Designing an antibody Fv against the MGS-like domain of carbamoyl phosphate synthase

An arginine on a target helix, met at once by an aspartate and an arginine of the starting antibody, is the most distinctive residue of this site. The target is the MGS-like domain of the carbamoyl phosphate synthase large chain from Streptococcus pneumoniae serotype 4. All structures and binding outcomes here are computed, not measured.

Target sequence: LHLPTFGNVVFTIADDAKEEALNLARRFQNIGYGILATEGTAAFFASHGLQAQPVGKIGDDDKDIPSFVRKGRIQAIINTVGTKRTADEDGEQIRRSAIEHGVPLFTALDTANAMLKVLESRSFVTEAI

Starting design: VH: QVQLQESGPGLVKPSETLSLTCTVSGFSVNQHDLHWVRQAPGKGLEWLGVIDDDGSTSYNTPFTSRLTISVDTSKNQFSLKLSSVTAADTAVYYCARTEKRALAHWGQGTLVTVSS VL: EIVLTQSPDFQSVTPKEKVTITCRASQSVFKLLHWYQQKPDQSPKLLIKHVSTLQSGIPSRFSGSGSGTDFTLTINSLEAEDAATYYCQQSDSRPLTFGQGTKLEIK

Backbone model:
Amino acid sequence: LHLPTFGNVVFTIADDAKEEALNLARRFQNIGYGILATEGTAAFFASHGLQAQPVGKIGDDDKDIPSFVRKGRIQAIINTVGTKRTADEDGEQIRRSAIEHGVPLFTALDTANAMLKVLESRSFVTEAI
Amino acid sequence: QVQLQESGPGLVKPSETLSLTCTVSGFSVNQHDLHWVRQAPGKGLEWLGVIDDDGSTSYNTPFTSRLTISVDTSKNQFSLKLSSVTAADTAVYYCARTEKRALAHWGQGTLVTVSS
Amino acid sequence: EIVLTQSPDFQSVTPKEKVTITCRASQSVFKLLHWYQQKPDQSPKLLIKHVSTLQSGIPSRFSGSGSGTDFTLTINSLEAEDAATYYCQQSDSRPLTFGQGTKLEIK
Repeated sequence: LHLPTFGNVVFTIADDAKEEALNLARRFQNIGYGILATEGTAAFFASHGLQAQPVGKIGDDDKDIPSFVRKGRIQAIINTVGTKRTADEDGEQIRRSAIEHGVPLFTALDTANAMLKVLESRSFVTEAI
Repeated sequence: QVQLQESGPGLVKPSETLSLTCTVSGFSVNQHDLHWVRQAPGKGLEWLGVIDDDGSTSYNTPFTSRLTISVDTSKNQFSLKLSSVTAADTAVYYCARTEKRALAHWGQGTLVTVSS
Repeated sequence: EIVLTQSPDFQSVTPKEKVTITCRASQSVFKLLHWYQQKPDQSPKLLIKHVSTLQSGIPSRFSGSGSGTDFTLTINSLEAEDAATYYCQQSDSRPLTFGQGTKLEIK
């Protein structure tokens, strides 16, 4: 899968992975991506100095993650599982929406990190010219 | 308090354009997704389309070539235009607004008859 | 397009009895399934959103259940004013779609 060089990345992260996700979010931002996050993840990022635009979970209003995916505003989604009843349904809805609209979805931070390293390499090579 | 009210001609000739306006109060038209739904006599509800708070539209598949939904923020109104109407377009037309993806607020409906 | 199929199409019911209306979706709509009541010459009225959340002002005899593809509206003790047509509707995917309706009559 090919991730666009610019655009927005959505983070919806379980509590135990939020510190690792913060590092990824900073690195995505450093290479030019806008950062969107669900309320809890956005609050965690803000408390650590990373401003992310809040986005609603499924059904919170007309401004939820599937709505932004449909409108082409999301270039990648980083979604860790581990939340309880509603998170399993939310994750499935998000995954289906991403598949339907061809948006890269990462459910493991290791996989997202690997892609980010590739993108960082391309950004560095471009600057060297 | 949220209110929606449809208005427009009750009679339209075949092949002409059906044009309706929904006047809203209690909110601004650019703050919500706004829908049109119709119901032919004795039939069920049919979703026609939506205009989102950012002005983007989605139309039900049979109407993509004939339907236009637009907003007028200065009058706090949104509108429906359906071109090339036939008797099959005779229906009660409703405007509606969502809350948390459910159509929570509806206008009273207006009957439009397409007379051949 | 997601098709919603209600059952039954029509039911004549004695007051105070329990009424069950089902709605089956052609693919999962998760919990984005809503129920509306429509009386003759009136606009639809939202009864229940997100499967089971009862709207303000709706009597507690109405309840909803289900998930995924199979959903149920229940009226536990039918009152005369409940004679109406009932519609399920999904908002998971555009186009939004309604079931074909279930007409309830008294007696």

HC and LC mark the binder's heavy and light chains, and unprefixed residues are the target's. Numbering is sequential along each chain. Every candidate is built on, and compared with, the best design so far, called the template.

Candidate 1. HC Asp53 forms a salt bridge with Lys63, HC Ser56 grazes Lys71, and HC Ala104 makes no lasting contact. Does HC D53W + S56G + A104G make a weaker predicted binder? Result: No, a stronger one, which becomes the template. HC Trp53 lies against Lys63 and Phe68, and HC Asp54 gains packing against Lys71. The broad ring plausibly covers nonpolar surface, though its share of the gain is not isolated.

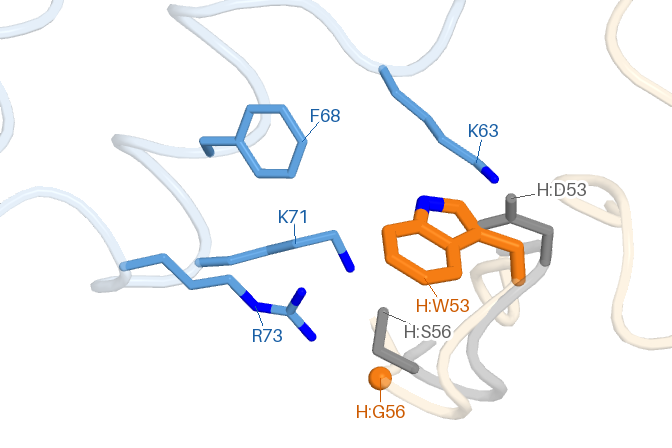
HC D53W + S56G, with old side chains gray, new ones orange, and target Lys63, Phe68, Lys71 and Arg73 blue. Only one of the repeated predictions is pictured each time, with dashes for its possible hydrogen bonds; the discussion ignores those that don't recur across predictions.

Candidate 2. HC Asp52 pairs with Arg70 and Lys71, HC Arg101 with Asp64, and LC Asp92 with Arg96, while LC His50 hydrogen-bonds to the Gly59 backbone. Is predicted binding better with HC D52S + R101F and LC H50Y + D92E? Result: No, far worse. No reliable pose emerges, perhaps because two charged partners are removed together.

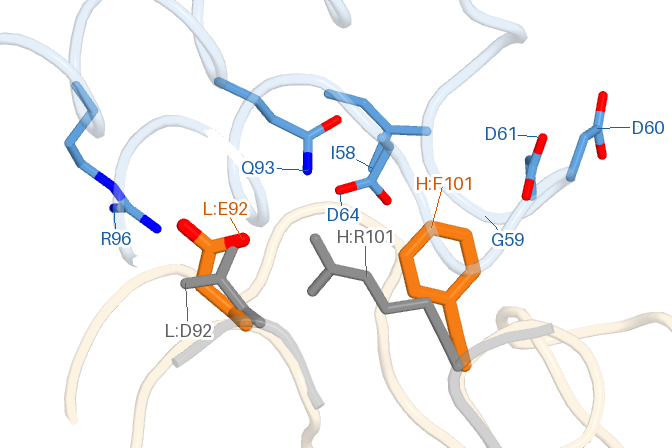
HC R101F and LC D92E, overlaid on the template's pose, near Asp64 and Arg96.

Candidate 3. HC Thr98 only brushes Asp62. In which direction does HC T98N push predicted binding? Result: Nowhere; it stays about level, and the template stands. The asparagine hydrogen-bonds to Asp62, but the backbones of HC Lys100 and HC Arg101 stop doing so, and the like-charged HC Asp33 comes close to it. These effects may cancel.

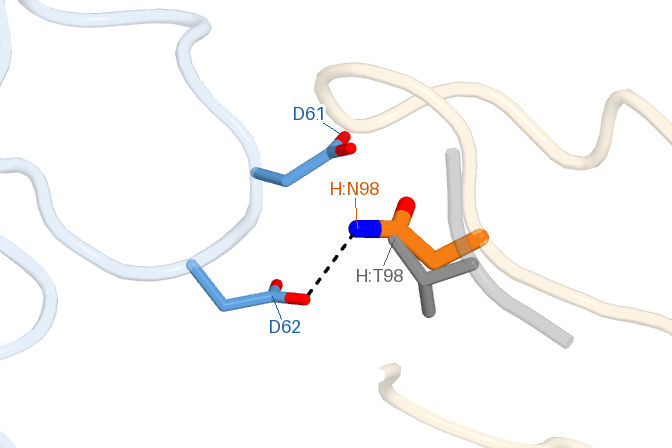
HC T98N beside Asp61 and Asp62.

Candidate 4. HC Asp54 forms salt bridges with Lys71 and Arg73. Would HC D54A be worth keeping? Result: No, predicted binding declines sharply. The binder cannot be placed with confidence, probably because alanine offers these two positive side chains no countercharge.

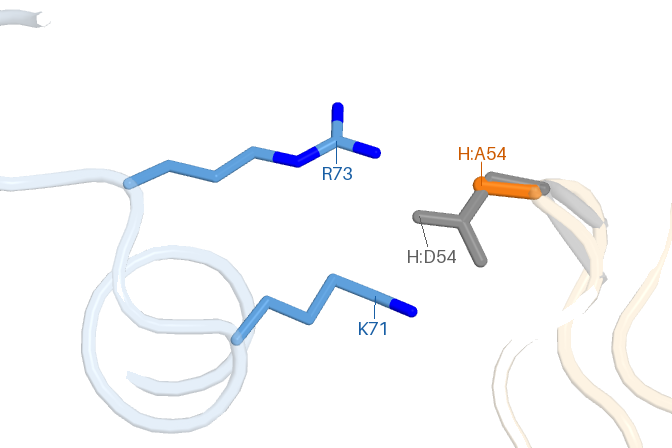
HC D54A, overlaid on the template's pose, near Lys71 and Arg73.

Candidate 5. LC Phe30 rests along a helix, on Glu89, Glu92, Gln93 and Arg96. Is the LC F30L variant predicted to bind more tightly or more loosely? Result: More loosely. Leucine keeps the other contacts but loses Arg96, suggesting that the flat ring covers this helix better.

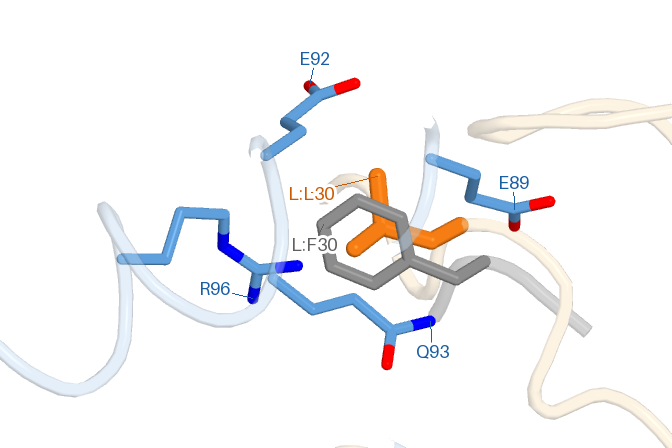
LC F30L against Glu89, Glu92, Gln93 and Arg96.

Candidate 6. HC Asp54 holds Lys71 and Arg73, HC Thr98 skims Asp62, LC Leu32 skims Ile58, Gly59 and Gln93, and LC Arg94 leans on Arg70. Does HC D54T + T98D with LC L32Y + R94S weaken modelled binding? Result: Yes, greatly, and the pose is uncertain. Losing the acid at HC 54 could suffice, and a new acid near Asp62 may add repulsion.

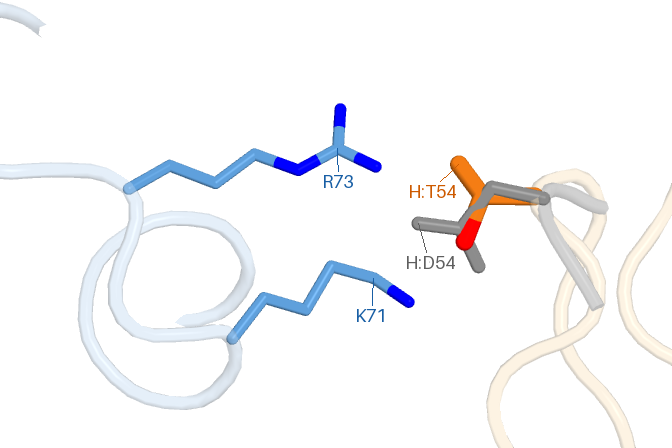
HC D54T, overlaid on the template's pose, near Lys71 and Arg73.

Candidate 7. HC Ser58 grazes Arg70, HC Lys100 touches Asp60, and HC Arg101 pairs with Asp64. The latter two also bond to Asp62 through their backbones, as LC Ser28 does to Arg96. Is computed binding better with HC S58K + K100R + R101K and LC S28W? Result: No, far worse. Those backbone bonds vanish. HC Lys101 keeps Asp64 and reaches Ser67 but sits near Arg70, so repulsion may compound the loss.

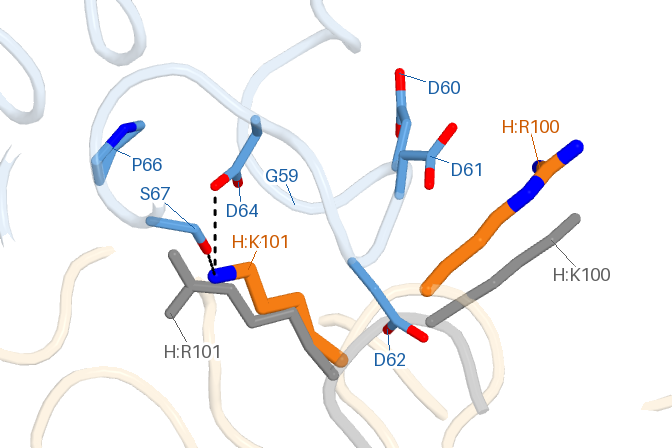
HC K100R + R101K near Asp60, Asp62, Asp64 and Ser67.

Candidate 8. HC Trp53 covers Lys63 and Phe68, HC Asp54 bridges Lys71 and Arg73, and HC Lys100 contacts Asp60 and Asp62. Which way does HC W53Y + D54E + K100H push predicted binding? Result: Steeply downward. No dependable pose shows why, but conserving a ring and an acid does not protect this combination.

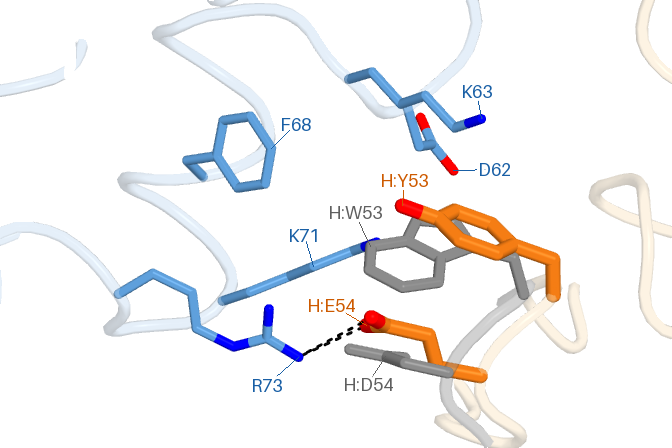
HC W53Y + D54E near Lys63, Phe68, Lys71 and Arg73.

Candidate 9. HC Ser58 hardly reaches Arg70. Would HC S58E be worth keeping? Result: Yes, predicted binding improves, and this becomes the template. The glutamate forms a salt bridge with Arg70, apparently supplying the reach and charge that serine lacks.

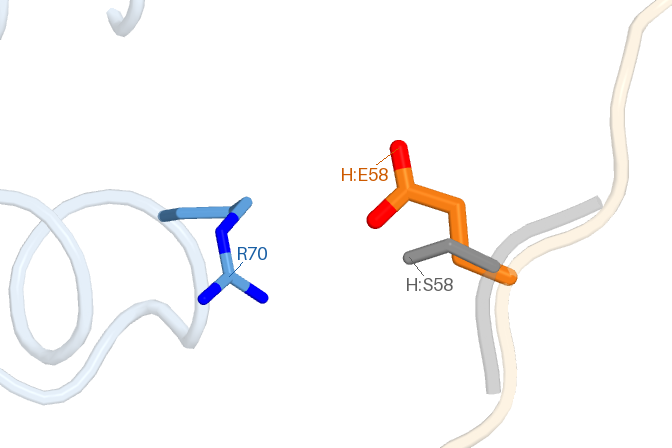
HC S58E beside Arg70.

Candidate 10. HC Asp52 pairs with Arg70 and Lys71, HC Glu99 brushes Asp62, and LC Phe30 covers Glu92, Gln93 and Arg96. Is the variant with HC D52Y + E99Y and LC F30Y a tighter or looser predicted binder? Result: Far looser, with no trustworthy pose. A bulky neutral ring replacing the acid at HC 52 is a likely cause.

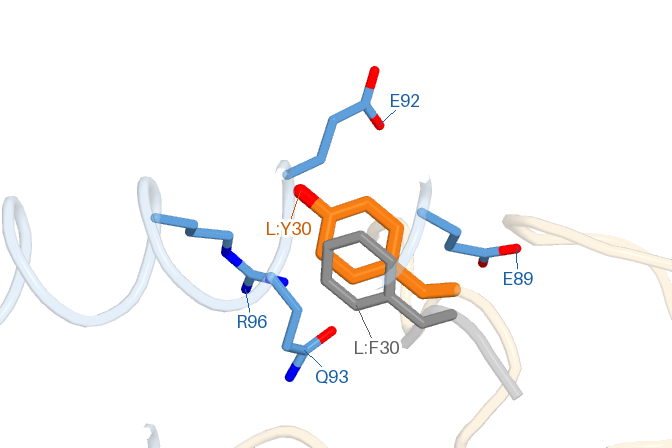
LC F30Y near Glu89, Glu92, Gln93 and Arg96.

Candidate 11. HC Asp54 bridges Lys71 and Arg73, HC Thr98 and HC Glu99 lie by Asp62, and LC Asp92 pairs with Arg96. Does HC D54Y + T98Y + E99N with LC D92E weaken predicted binding? Result: Yes, severely. LC Glu92 keeps Arg96 and adds Gln93, but HC Tyr54 merely rests on Lys71, and HC Asp52 loses its salt bridges too. The damage seems to spread between neighbors.

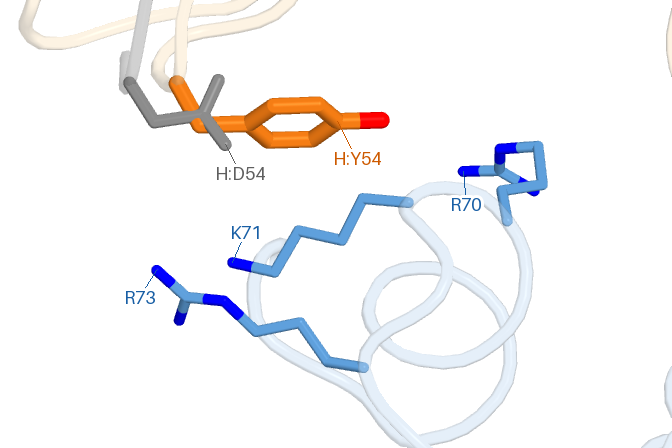
HC D54Y near Arg70, Lys71 and Arg73.

Candidate 12. HC Asp52 engages Arg70 and Lys71, LC Ser28 and LC Phe30 meet Arg96, and LC Arg94 adjoins Arg70. Is modelled binding better with HC D52M and LC S28L + F30P + R94E? Result: No, far worse, and the placement is unreliable. Any relief of repulsion at Arg70 is probably outweighed by losing the aspartate and the ring.

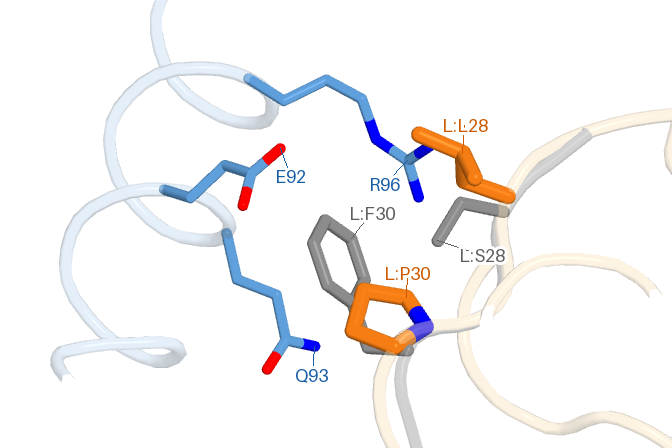
LC S28L + F30P, overlaid on the template's pose, near Glu92, Gln93 and Arg96.

Candidate 13. HC Asp54 pairs with Lys71 and Arg73. In which direction does HC D54E push predicted binding? Result: Far downward. Glutamate keeps both salt bridges, yet HC Asp52 loses its bridge to Arg70, and the backbone bonds to Asp62 disappear. One extra methylene appears to shift the surrounding interface.

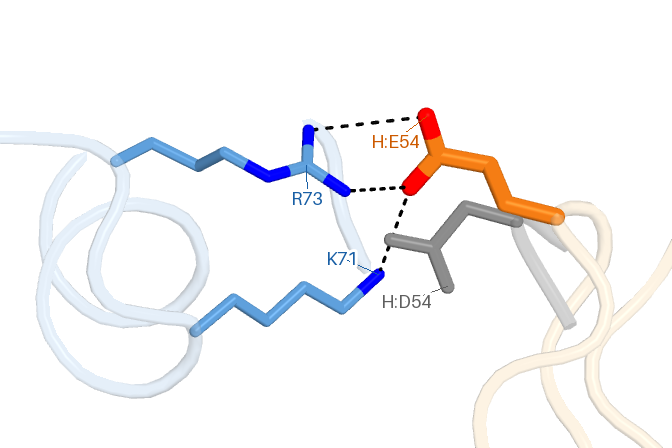
HC D54E beside Lys71 and Arg73.

Candidate 14. HC Trp53 rests on Lys63, the HC Lys100 backbone bonds to Asp62, and LC Asp92 pairs with Arg96. Would HC W53Y + K100Y with LC D92M be worth keeping? Result: No, computed binding falls steeply, leaving the pose in doubt. Methionine cannot form a salt bridge with Arg96, though either tyrosine may also hurt.

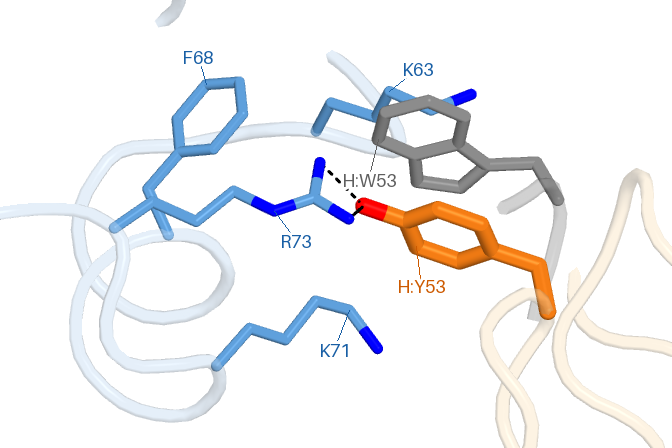
HC W53Y near Lys63 and Phe68.

Candidate 15. HC Trp53 touches Lys63, HC Asp54 holds Lys71 and Arg73, LC Gln27 skims Arg96 and Glu100, and LC Asp92 pairs with Arg96. Does HC W53Q + D54V with LC Q27E + D92K give a tighter or looser predicted binder? Result: Much looser, without a credible pose. Removing one paired acid and reversing another's charge probably spoils both basic patches.

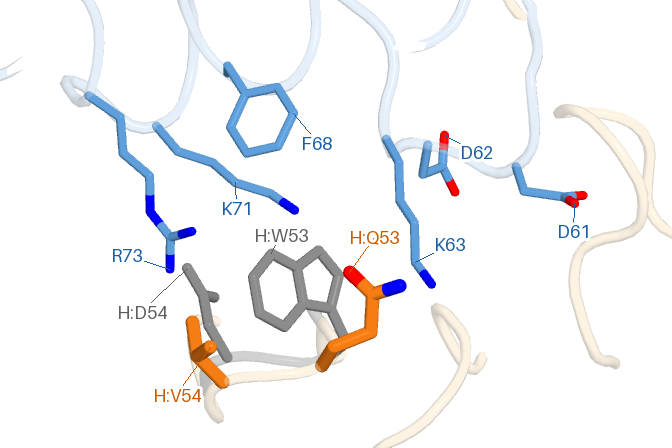
HC W53Q + D54V near Lys63, Phe68, Lys71 and Arg73.

Candidate 16. HC Gln31 and LC Val51 make no lasting contact, HC Glu99 grazes Asp62, and LC Gln27 grazes Arg96 and Glu100. Does HC Q31E + E99Y with LC Q27Y + V51I make a weaker predicted binder? Result: No, a stronger one, and it is kept. LC Tyr27 lies against Arg96, HC Glu31 just reaches Lys63, and HC Thr98 hydrogen-bonds to Asp62, while LC Lys31 loses its packing against Glu89. The ring on Arg96 and one less acid near Asp62 may both help, but neither is tested alone.

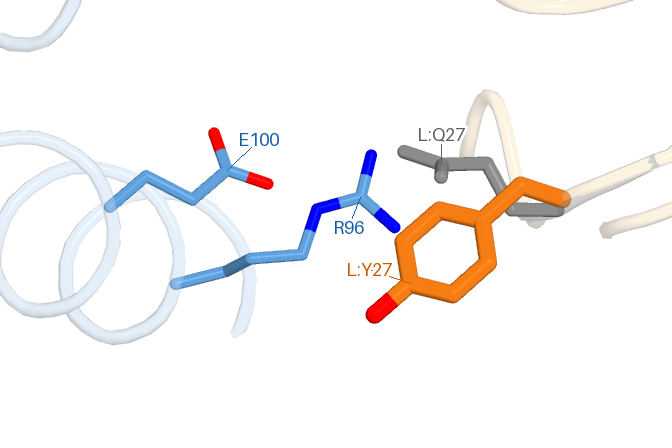
LC Q27Y beside Arg96 and Glu100.

Candidate 16 is the best design, predicted to bind far better than the start. It carries HC Q31E + D53W + S56G + S58E + E99Y + A104G and LC Q27Y + V51I.

Final design: VH: QVQLQESGPGLVKPSETLSLTCTVSGFSVNEHDLHWVRQAPGKGLEWLGVIDWDGGTEYNTPFTSRLTISVDTSKNQFSLKLSSVTAADTAVYYCARTYKRALGHWGQGTLVTVSS VL: EIVLTQSPDFQSVTPKEKVTITCRASYSVFKLLHWYQQKPDQSPKLLIKHISTLQSGIPSRFSGSGSGTDFTLTINSLEAEDAATYYCQQSDSRPLTFGQGTKLEIK

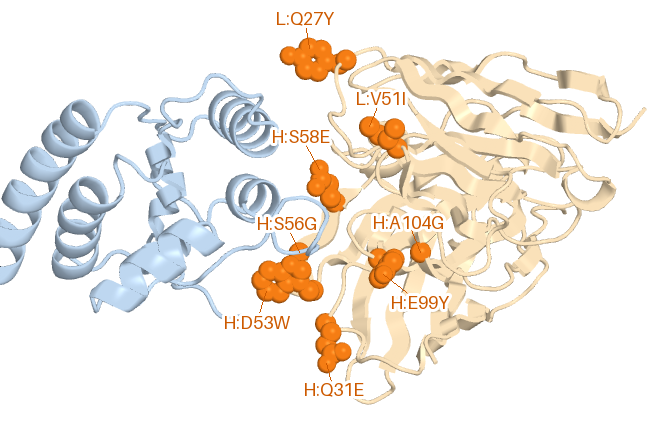
The final complex, with the target pale blue, the binder pale orange, and side chains that differ from the start as orange spheres.

The predictions favor acids facing the basic patch of Arg70, Lys71 and Arg73. HC 54 wants aspartate specifically, since both alanine and glutamate are very costly. HC Asp52 also looks important, though it is only ever changed alongside other positions. Glutamate helps at HC 58, although its salt bridge is not among the final model's main contacts. The acidic loop suits the opposite charge, with HC Arg101 pairing with Asp64 while HC Thr98 and the backbone at HC 100 and 101 bond to Asp62.

Around Arg96, the predictions favor an acid at LC 92, the backbone bond from LC Ser28, and phenylalanine over leucine at LC 30. Rings at LC 27, against Arg96, and HC 53, against Lys63 and Phe68, both belong to improved combinations. They argue against neutralizing or reversing the paired acids, disturbing several backbone bonds together, and assuming that a substitution is harmless because it preserves charge.